Designing a minibinder against 6-carboxy-5,6,7,8-tetrahydropterin synthase

The target is 6-carboxy-5,6,7,8-tetrahydropterin synthase from Alphaproteobacteria. The site consists mostly of strands and loops, where histidines and charged groups lie beside a few hydrophobic side chains.

Target sequence: MSTFEVFREFYFEAAHALYDPEAPEGGKYRNLHGHSFRVRVTLRGEPTLEEQWVMDLGKLGRRLAELRERLDHSFLNDLEGLGKPTLENLCAYVWRDLAPDLPGLAEVGIFRDSCFEGCVYRGD

Starting minibinder, 90 residues: HRPPFASGPGAISEAEYAKLIKEISEILLKMSKAKSKKEAEAYAKEVKAVLRKLKEGGVDKAYVIDDVNLNGVTKEAIKTFLQLADEVYQ

Backbone model:
């Protein structure tokens, strides 16, 4: 019996600001920018005998579309439970959202392709 | 290190790119101060026209979204900007 990793990706765009306590006018947030993010969600397991897949990727896609709707066109600073809008916090946020519904969740990757940056989280 | 912001035939210059990016920021600030929905929609059309120039100049949406300064822009105008970028680049 072989173990496979299967995945789906999606993009979302959102805005965020970084806290700057030294701002000249006392503003707490500066450098408000948008970013485009690529999210990869990976599940690991053995294909079932009946379906011969690790996961129905269509079902995974529909679940991810629900998450995307909450992230896309949002302000990351306003997302409850995210904390600072770092890639690490985004990965953990996405993991916590998906893990109850996705047995076999193995990895969440979040990437900023315009900057060649990314973060991968595999749970604790 | 950043990847090239534009590619292909007719790629815009760095100077033209910088000008168009700044123009979007300026229009979004005006949109944030609009006194009517009609005025805001007129600014949205201006933003969309600049976005089309960037796309035709070979610029990937992700670079535009990274580089436009949103300081002082209202949340409503930011959401409009992101939606317009989706529309132009789809």
């Amino acid at each position: 019996m072989s173990t496979f990793e299967v995945f789906r990706e999606f993009y979302f765009e959102a805005a965020h600001a970084l806290y700057d306590p030294e701002a000249p006018e006392g503003g707490k947030y500066r450098n408000l920018h948008g970013h485009s993010f690529r999210v990869r969600v990976t599940l690991r397991g053995e294909p079932t005998l009946e379906e011969q897949w690790v996961m129905d990727l269509g079902k995974l896609g529909r679940r991810l579309a629900e998450l995307r709707e909450r992230l896309d066109h949002s302000f990351l600073n306003d997302l409850e439970g995210l904390g600072k809008p770092t890639l690490e916090n985004l990965c953990a946020y996405v993991w916590r959202d998906l893990a109850p519904d996705l047995p076999g969740l193995a990895e969440v990757g979040i990437f900023r392709d315009s900057c060649f940056e990314g973060c991968v989280y595999r749970g604790d | 290190h950043r990847p090239p912001f534009a590619s292909g035939p007719g790629a815009i210059s760095e100077a033209e790119y910088a000008k168009l990016i700044k123009e979007i920021s300026e229009i979004l600030l005006k949109m944030s101060k609009a006194k009517s929905k009609k005025e805001a929609e007129a600014y949205a059309k201006e933003v969309k026209a600049v976005l089309r120039k960037l796309k035709e100049g070979g610029v990937d949406k992700a670079y535009v979204i990274d580089d436009v300064n949103l300081n002082g822009v209202t949340k409503e105008a930011i959401k409009t900007f992101l939606q317009l970028a989706d529309e132009v680049y789809q």

At the start, the binder's third helix lies against target E13, H35, R112 and S114. The following loop meets target N31 to H33, and the fourth helix reaches target H73, F75 and D78. All structures and effects described here come from computation, with none measured by experiment. Each trial mutates one binder residue in the best design so far.

Trial 1. Problem: What does N71L do in the binder's loop? Solution: Predicted affinity decreases. N71 hydrogen bonds to the backbone of target N31 and L32, which a leucine side chain cannot do. That loss may matter, though the mutant cannot be placed reliably.

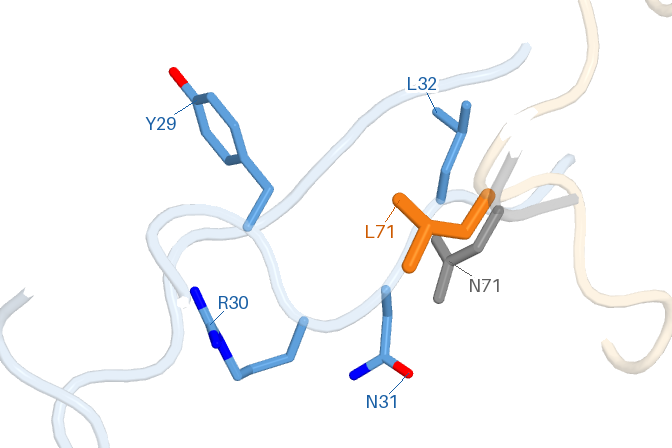
N71L near target N31 and L32, with the old side chain gray, the new one orange and target residues blue. Each close-up shows one of several predicted models, with close polar atoms joined by dashes; only those that persist from model to model count as bonds in the text.

Trial 2. Problem: How does the third helix respond to D66P? Solution: The mutation is predicted to be very harmful. D66 hydrogen bonds to target H35 and S114 and forms a salt bridge with target R112. The mutant has no dependable model, but proline lacks a backbone amide hydrogen and may distort the helix.

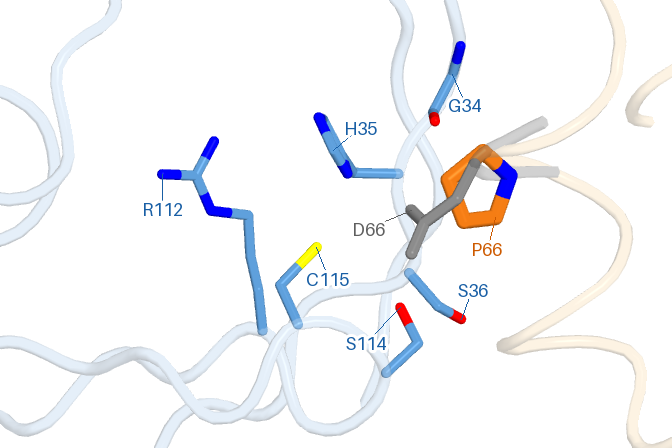
D66P beside target H35, R112 and S114.

Trial 3. Problem: What follows from I78V in the fourth helix? Solution: Predicted affinity increases, and V78 is carried forward. Isoleucine touches target L32 and F75, whereas valine, one carbon smaller, keeps only the F75 contact. The contacts do not explain the gain.

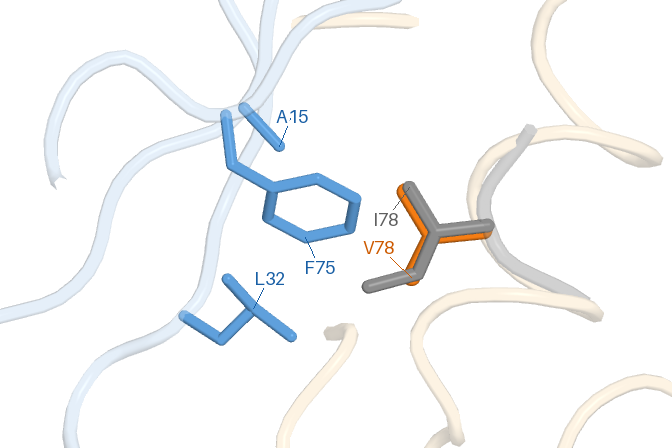
I78V with target A15, L32 and F75.

Trial 4. Problem: How does V73Y fare in the loop? Solution: Predicted affinity decreases sharply. V73 only grazes target L32, and the mutant's placement is uncertain. A bulky, rigid ring might disturb the shape of the binder's own loop.

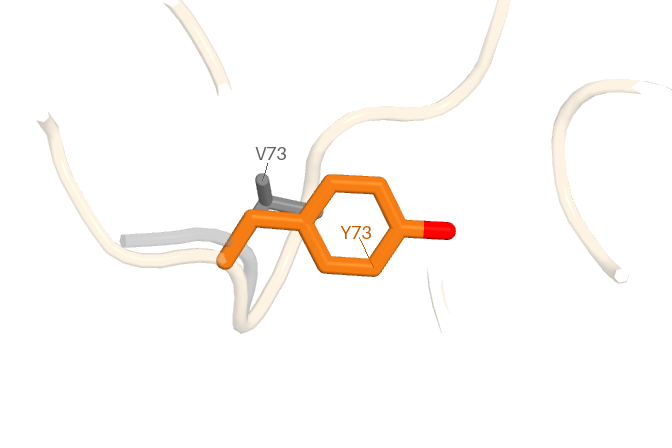
V73Y, with no target residue near enough to draw.

Trial 5. Problem: What is the effect of L82H in the fourth helix? Solution: It is predicted to be strongly harmful. L82 rests against target H73, while the histidine version yields no trustworthy complex. A polar side chain may be a poor substitute for hydrophobic packing here.

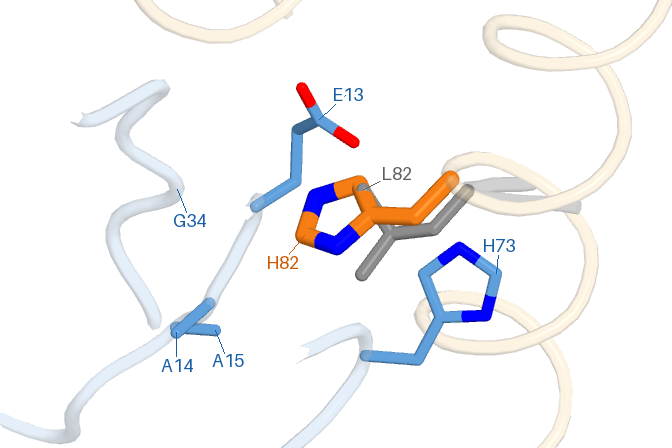
L82H near target E13, A14, A15 and H73.

Trial 6. Problem: What about L82F at the same position? Solution: Predicted affinity increases greatly, and F82 joins V78 in the best design so far. Phenylalanine keeps the contact with target H73 and also reaches target E13, A14 and A15, while binder N71 gains packing against target N31. Given the histidine result, this patch seems to suit a ring that is both broad and nonpolar.

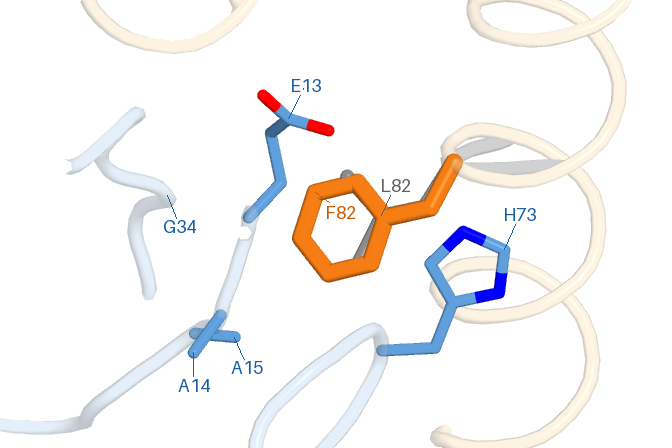
L82F among target E13, A14, A15 and H73.

Trial 7. Problem: What happens when D66L removes a charge from the third helix? Solution: Predicted affinity is about unchanged, so D66 stays. Leucine trades the polar bonds to target H35, S114 and R112 for contact with target C115, and binder R2 and P3 let go of target S114. Those bonds appear replaceable, suggesting that proline's problem lies in the backbone.

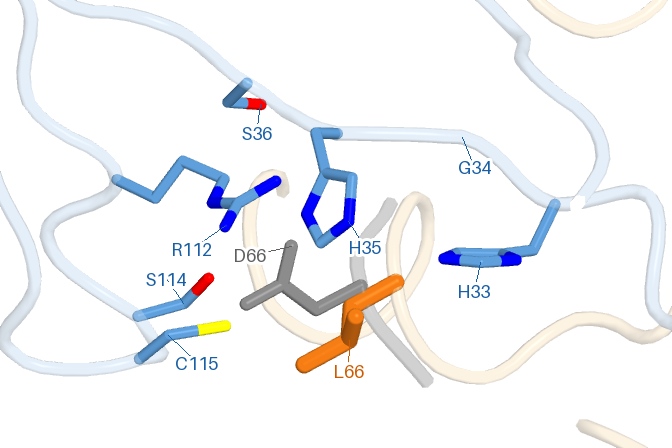
D66L with target H35, R112, S114 and C115.

Trial 8. Problem: How does D66M compare with the aspartate? Solution: It is predicted to be harmless, without a gain, and is not kept. Methionine lies against target H35 in place of the polar bonds, and binder I65 gains a backbone hydrogen bond with target G34. These may offset the losses, which include the contacts of binder R2 and P3 with target S114 and of binder F82 with target E13.

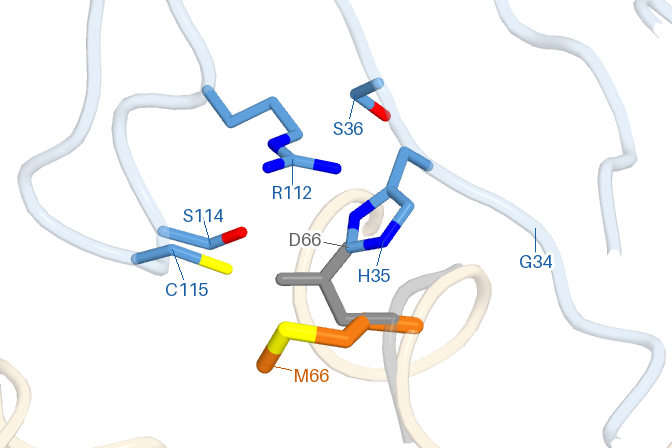
D66M near target G34, H35 and S114.

Trial 9. Problem: What does L70F do in the loop? Solution: Predicted affinity holds steady, and L70 remains. Both residues form a backbone hydrogen bond with target L32 and sit against target L32 and H33. The ring also reaches target G34, with no evident benefit.

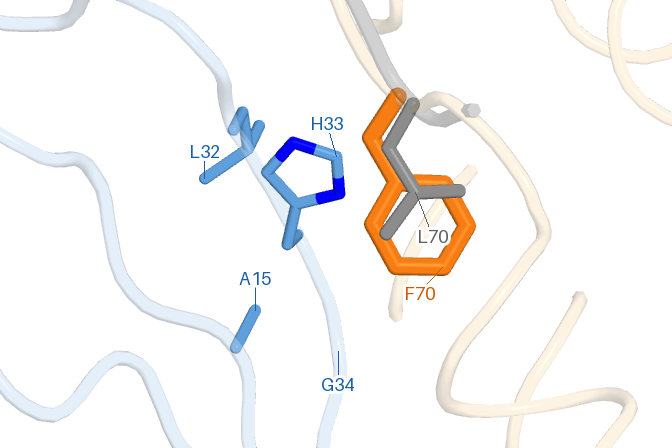
L70F beside target L32, H33 and G34.

Trial 10. Problem: What comes of lengthening the acid with D66E? Solution: The mutation is predicted to be neutral and is set aside. Glutamate preserves the salt bridge to target R112 and touches target H35, but loses aspartate's hydrogen bonds. Binder R2 also loses its bond to target S114. Again, position 66 seems to accept varied chemistry.

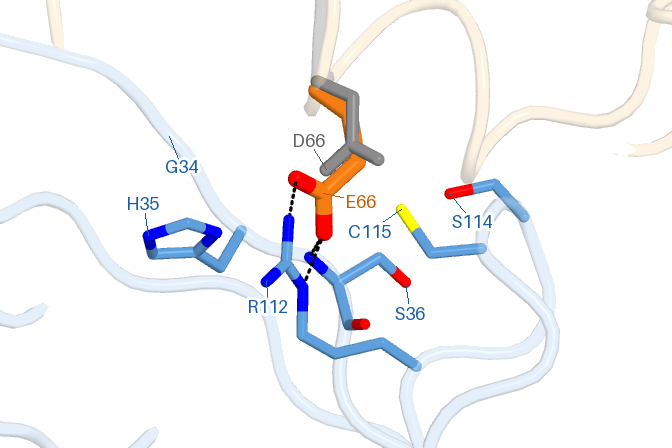
D66E with target H35, R112 and S114.

Trial 11. Problem: How does K61L fare in the third helix? Solution: There is a large decrease in predicted affinity. Lysine forms a salt bridge with target E13, which uncharged leucine hardly reaches. The backbone hydrogen bond between binder L70 and target L32 also disappears. The positive charge probably matters, especially as binder D86 places another negative charge near target E13.

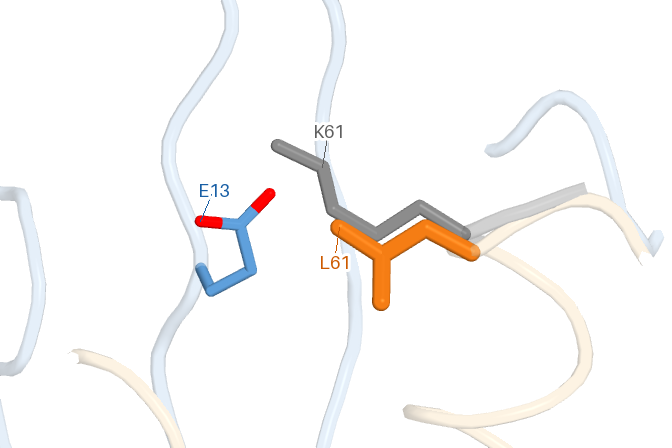
K61L next to target E13.

Trial 12. Problem: What does K75F do in the fourth helix? Solution: It is predicted to be harmful. Lysine lies along target F75 and pairs with target D78. The new ring touches target S74 and F75 but cannot form the salt bridge, a plausible cost. Elsewhere, binder P3, L70 and V78 lose interactions, while binder D66 gains a hydrogen bond to target S36.

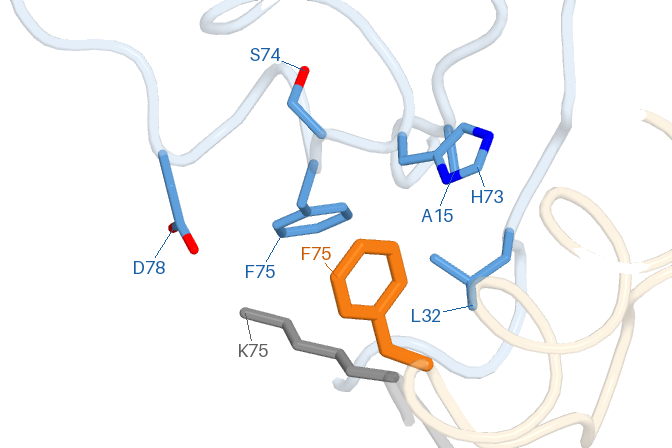
Binder mutation K75F near target S74, F75 and D78.

Trial 13. Problem: One helical turn along, what follows from K79T? Solution: Predicted affinity decreases. The long lysine leans on target F75, whereas threonine scarcely meets it, and binder L70 loses its backbone bond to target L32. Lysine's hydrocarbon stretch may supply packing that a short, branched residue cannot.

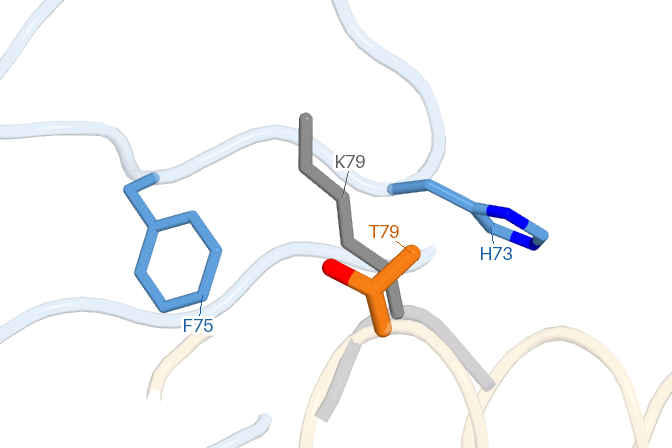
K79T with target H73 and F75.

Trial 14. Problem: How does the loop respond to N71Y? Solution: Predicted affinity barely moves, so N71 stays. Tyrosine gives up the hydrogen bonds to target N31 and L32 but lies against target R30 and N31. Binder G72 gains a backbone bond with target R30 as binder L70 loses its own with target L32. Such compensation may be unavailable to leucine at position 71.

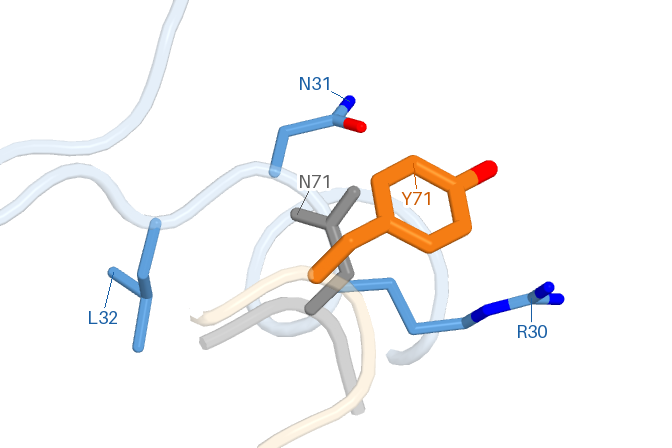
N71Y beside target R30, N31 and L32.

Trial 15. Problem: What is the effect of L70V, next door? Solution: The mutation is predicted to be very harmful. Valine keeps the backbone bond and packing with target L32 but no longer reaches target H33. Binder D66 and N71 lose hydrogen bonds to target H35 and L32 respectively, although new contacts form with target S36 and L32. Since leucine and phenylalanine both touch target H33, reach appears important.

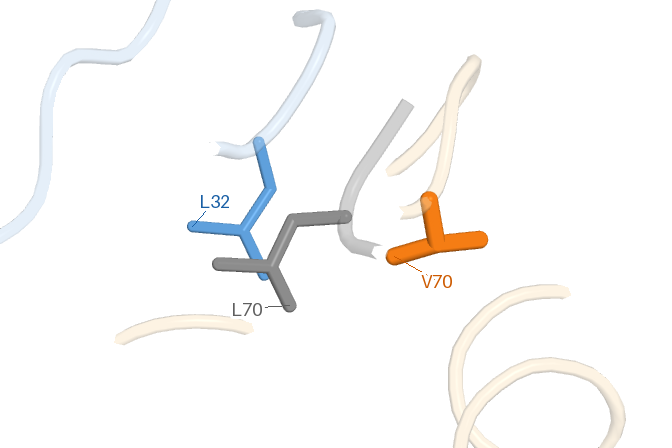
L70V beside target L32, with the old binder superimposed on the new pose.

Trial 16. Problem: What does F82N do in the fourth helix? Solution: Predicted affinity decreases steeply. Phenylalanine spans target E13, A14, A15 and H73, and with asparagine no reliable binding arrangement emerges. Like the histidine result, this suggests a need for nonpolar surface here.

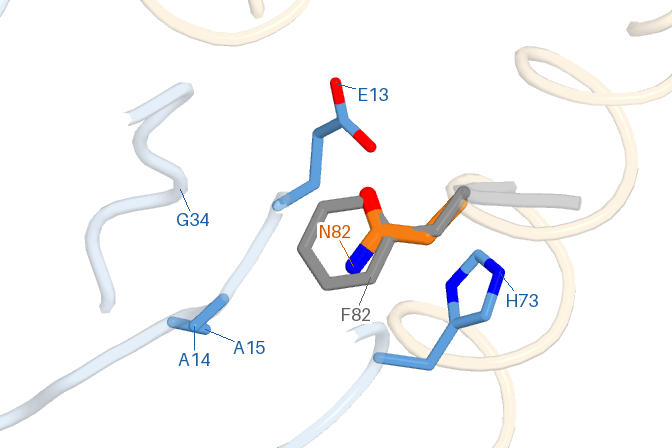
F82N near target E13, A14, A15 and H73.

Trial 17. Problem: How does A62M fare in the third helix? Solution: It is predicted to be helpful, and M62 is carried forward. Alanine only brushes target S36 and S114, while methionine settles against target D113 and S114. Its flexible chain probably fills space beside this target loop, outweighing the lost hydrogen bond from binder R2 to target S114.

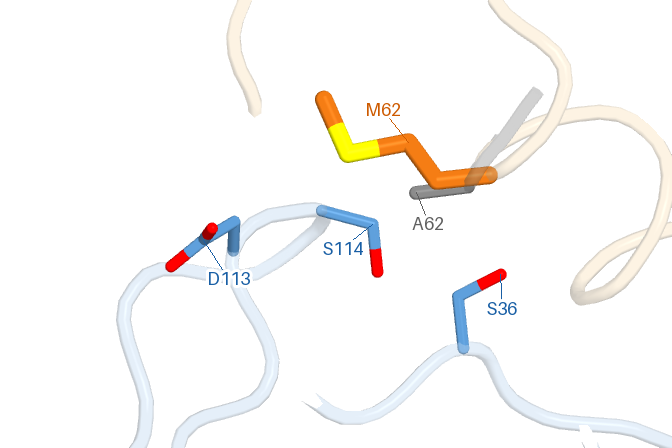
A62M with target S36, D113 and S114.

Trial 18. Problem: What happens with V73M in the loop? Solution: Predicted affinity stays about level, and V73 is retained. Both side chains merely skim target L32, and losing the backbone bond from binder L70 to that residue has no clear cost. Flexible methionine may fit where tyrosine cannot.

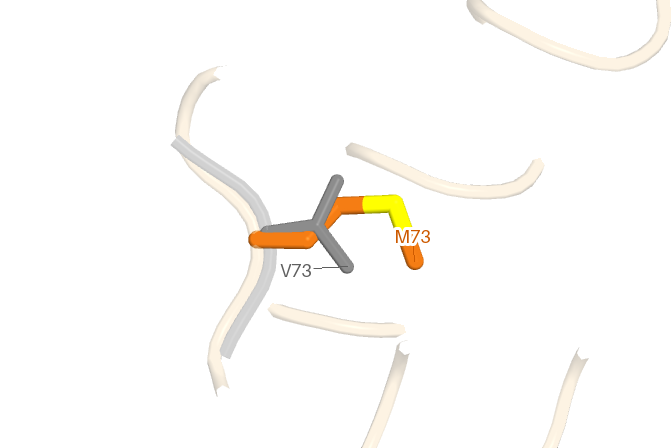
V73M, with no target residue within drawing range.

Trial 19. Problem: What does Q83M do in the fourth helix? Solution: It is predicted to be harmless but no better, so Q83 stays. Glutamine rests on target H73, while methionine makes only glancing contact. This interaction apparently contributes little.

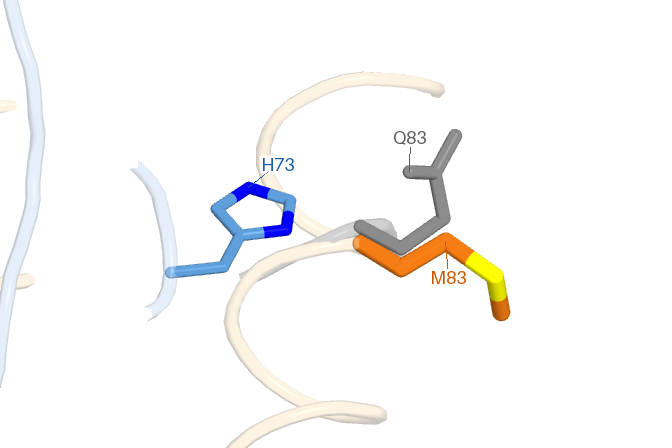
Q83M next to target H73.

The best design overall is A62M+I78V+L82F. Its predicted affinity is far higher than that of the starting design, and its interface is modelled with confidence.

Final sequence: HRPPFASGPGAISEAEYAKLIKEISEILLKMSKAKSKKEAEAYAKEVKAVLRKLKEGGVDKMYVIDDVNLNGVTKEAVKTFFQLADEVYQ

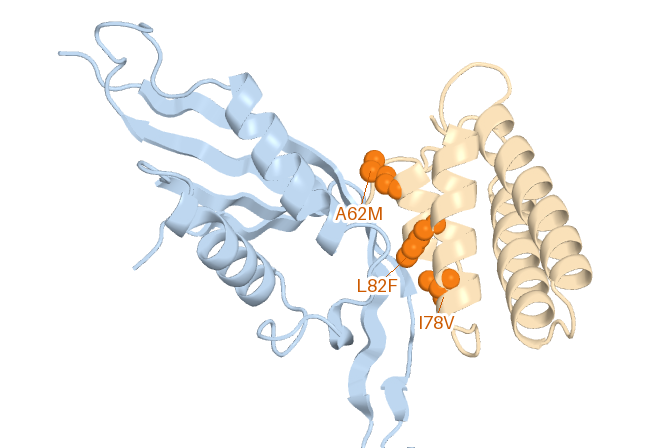
The final complex, with the target pale blue, the binder pale orange and the side chains of A62M+I78V+L82F as orange spheres.

For this target, the predictions favor a large nonpolar ring at binder position 82, covering target E13 to A15 and H73. They also favor methionine at 62 against target D113 and S114, valine over isoleucine at 78, and leucine or phenylalanine at 70 to reach target H33. Lysines are preferred at 61 and 75, opposite target E13 and D78, and at 79, alongside target F75. Position 71 accepts asparagine or tyrosine near target N31, while 66 accepts either acid, leucine or methionine, and 73 and 83 tolerate methionine.

The predictions argue against polar residues at binder position 82, valine at 70, leucine at 71, tyrosine at 73 and proline at 66. They also disfavor shortening K79 to threonine or exchanging either salt-bridging lysine for a hydrophobic residue.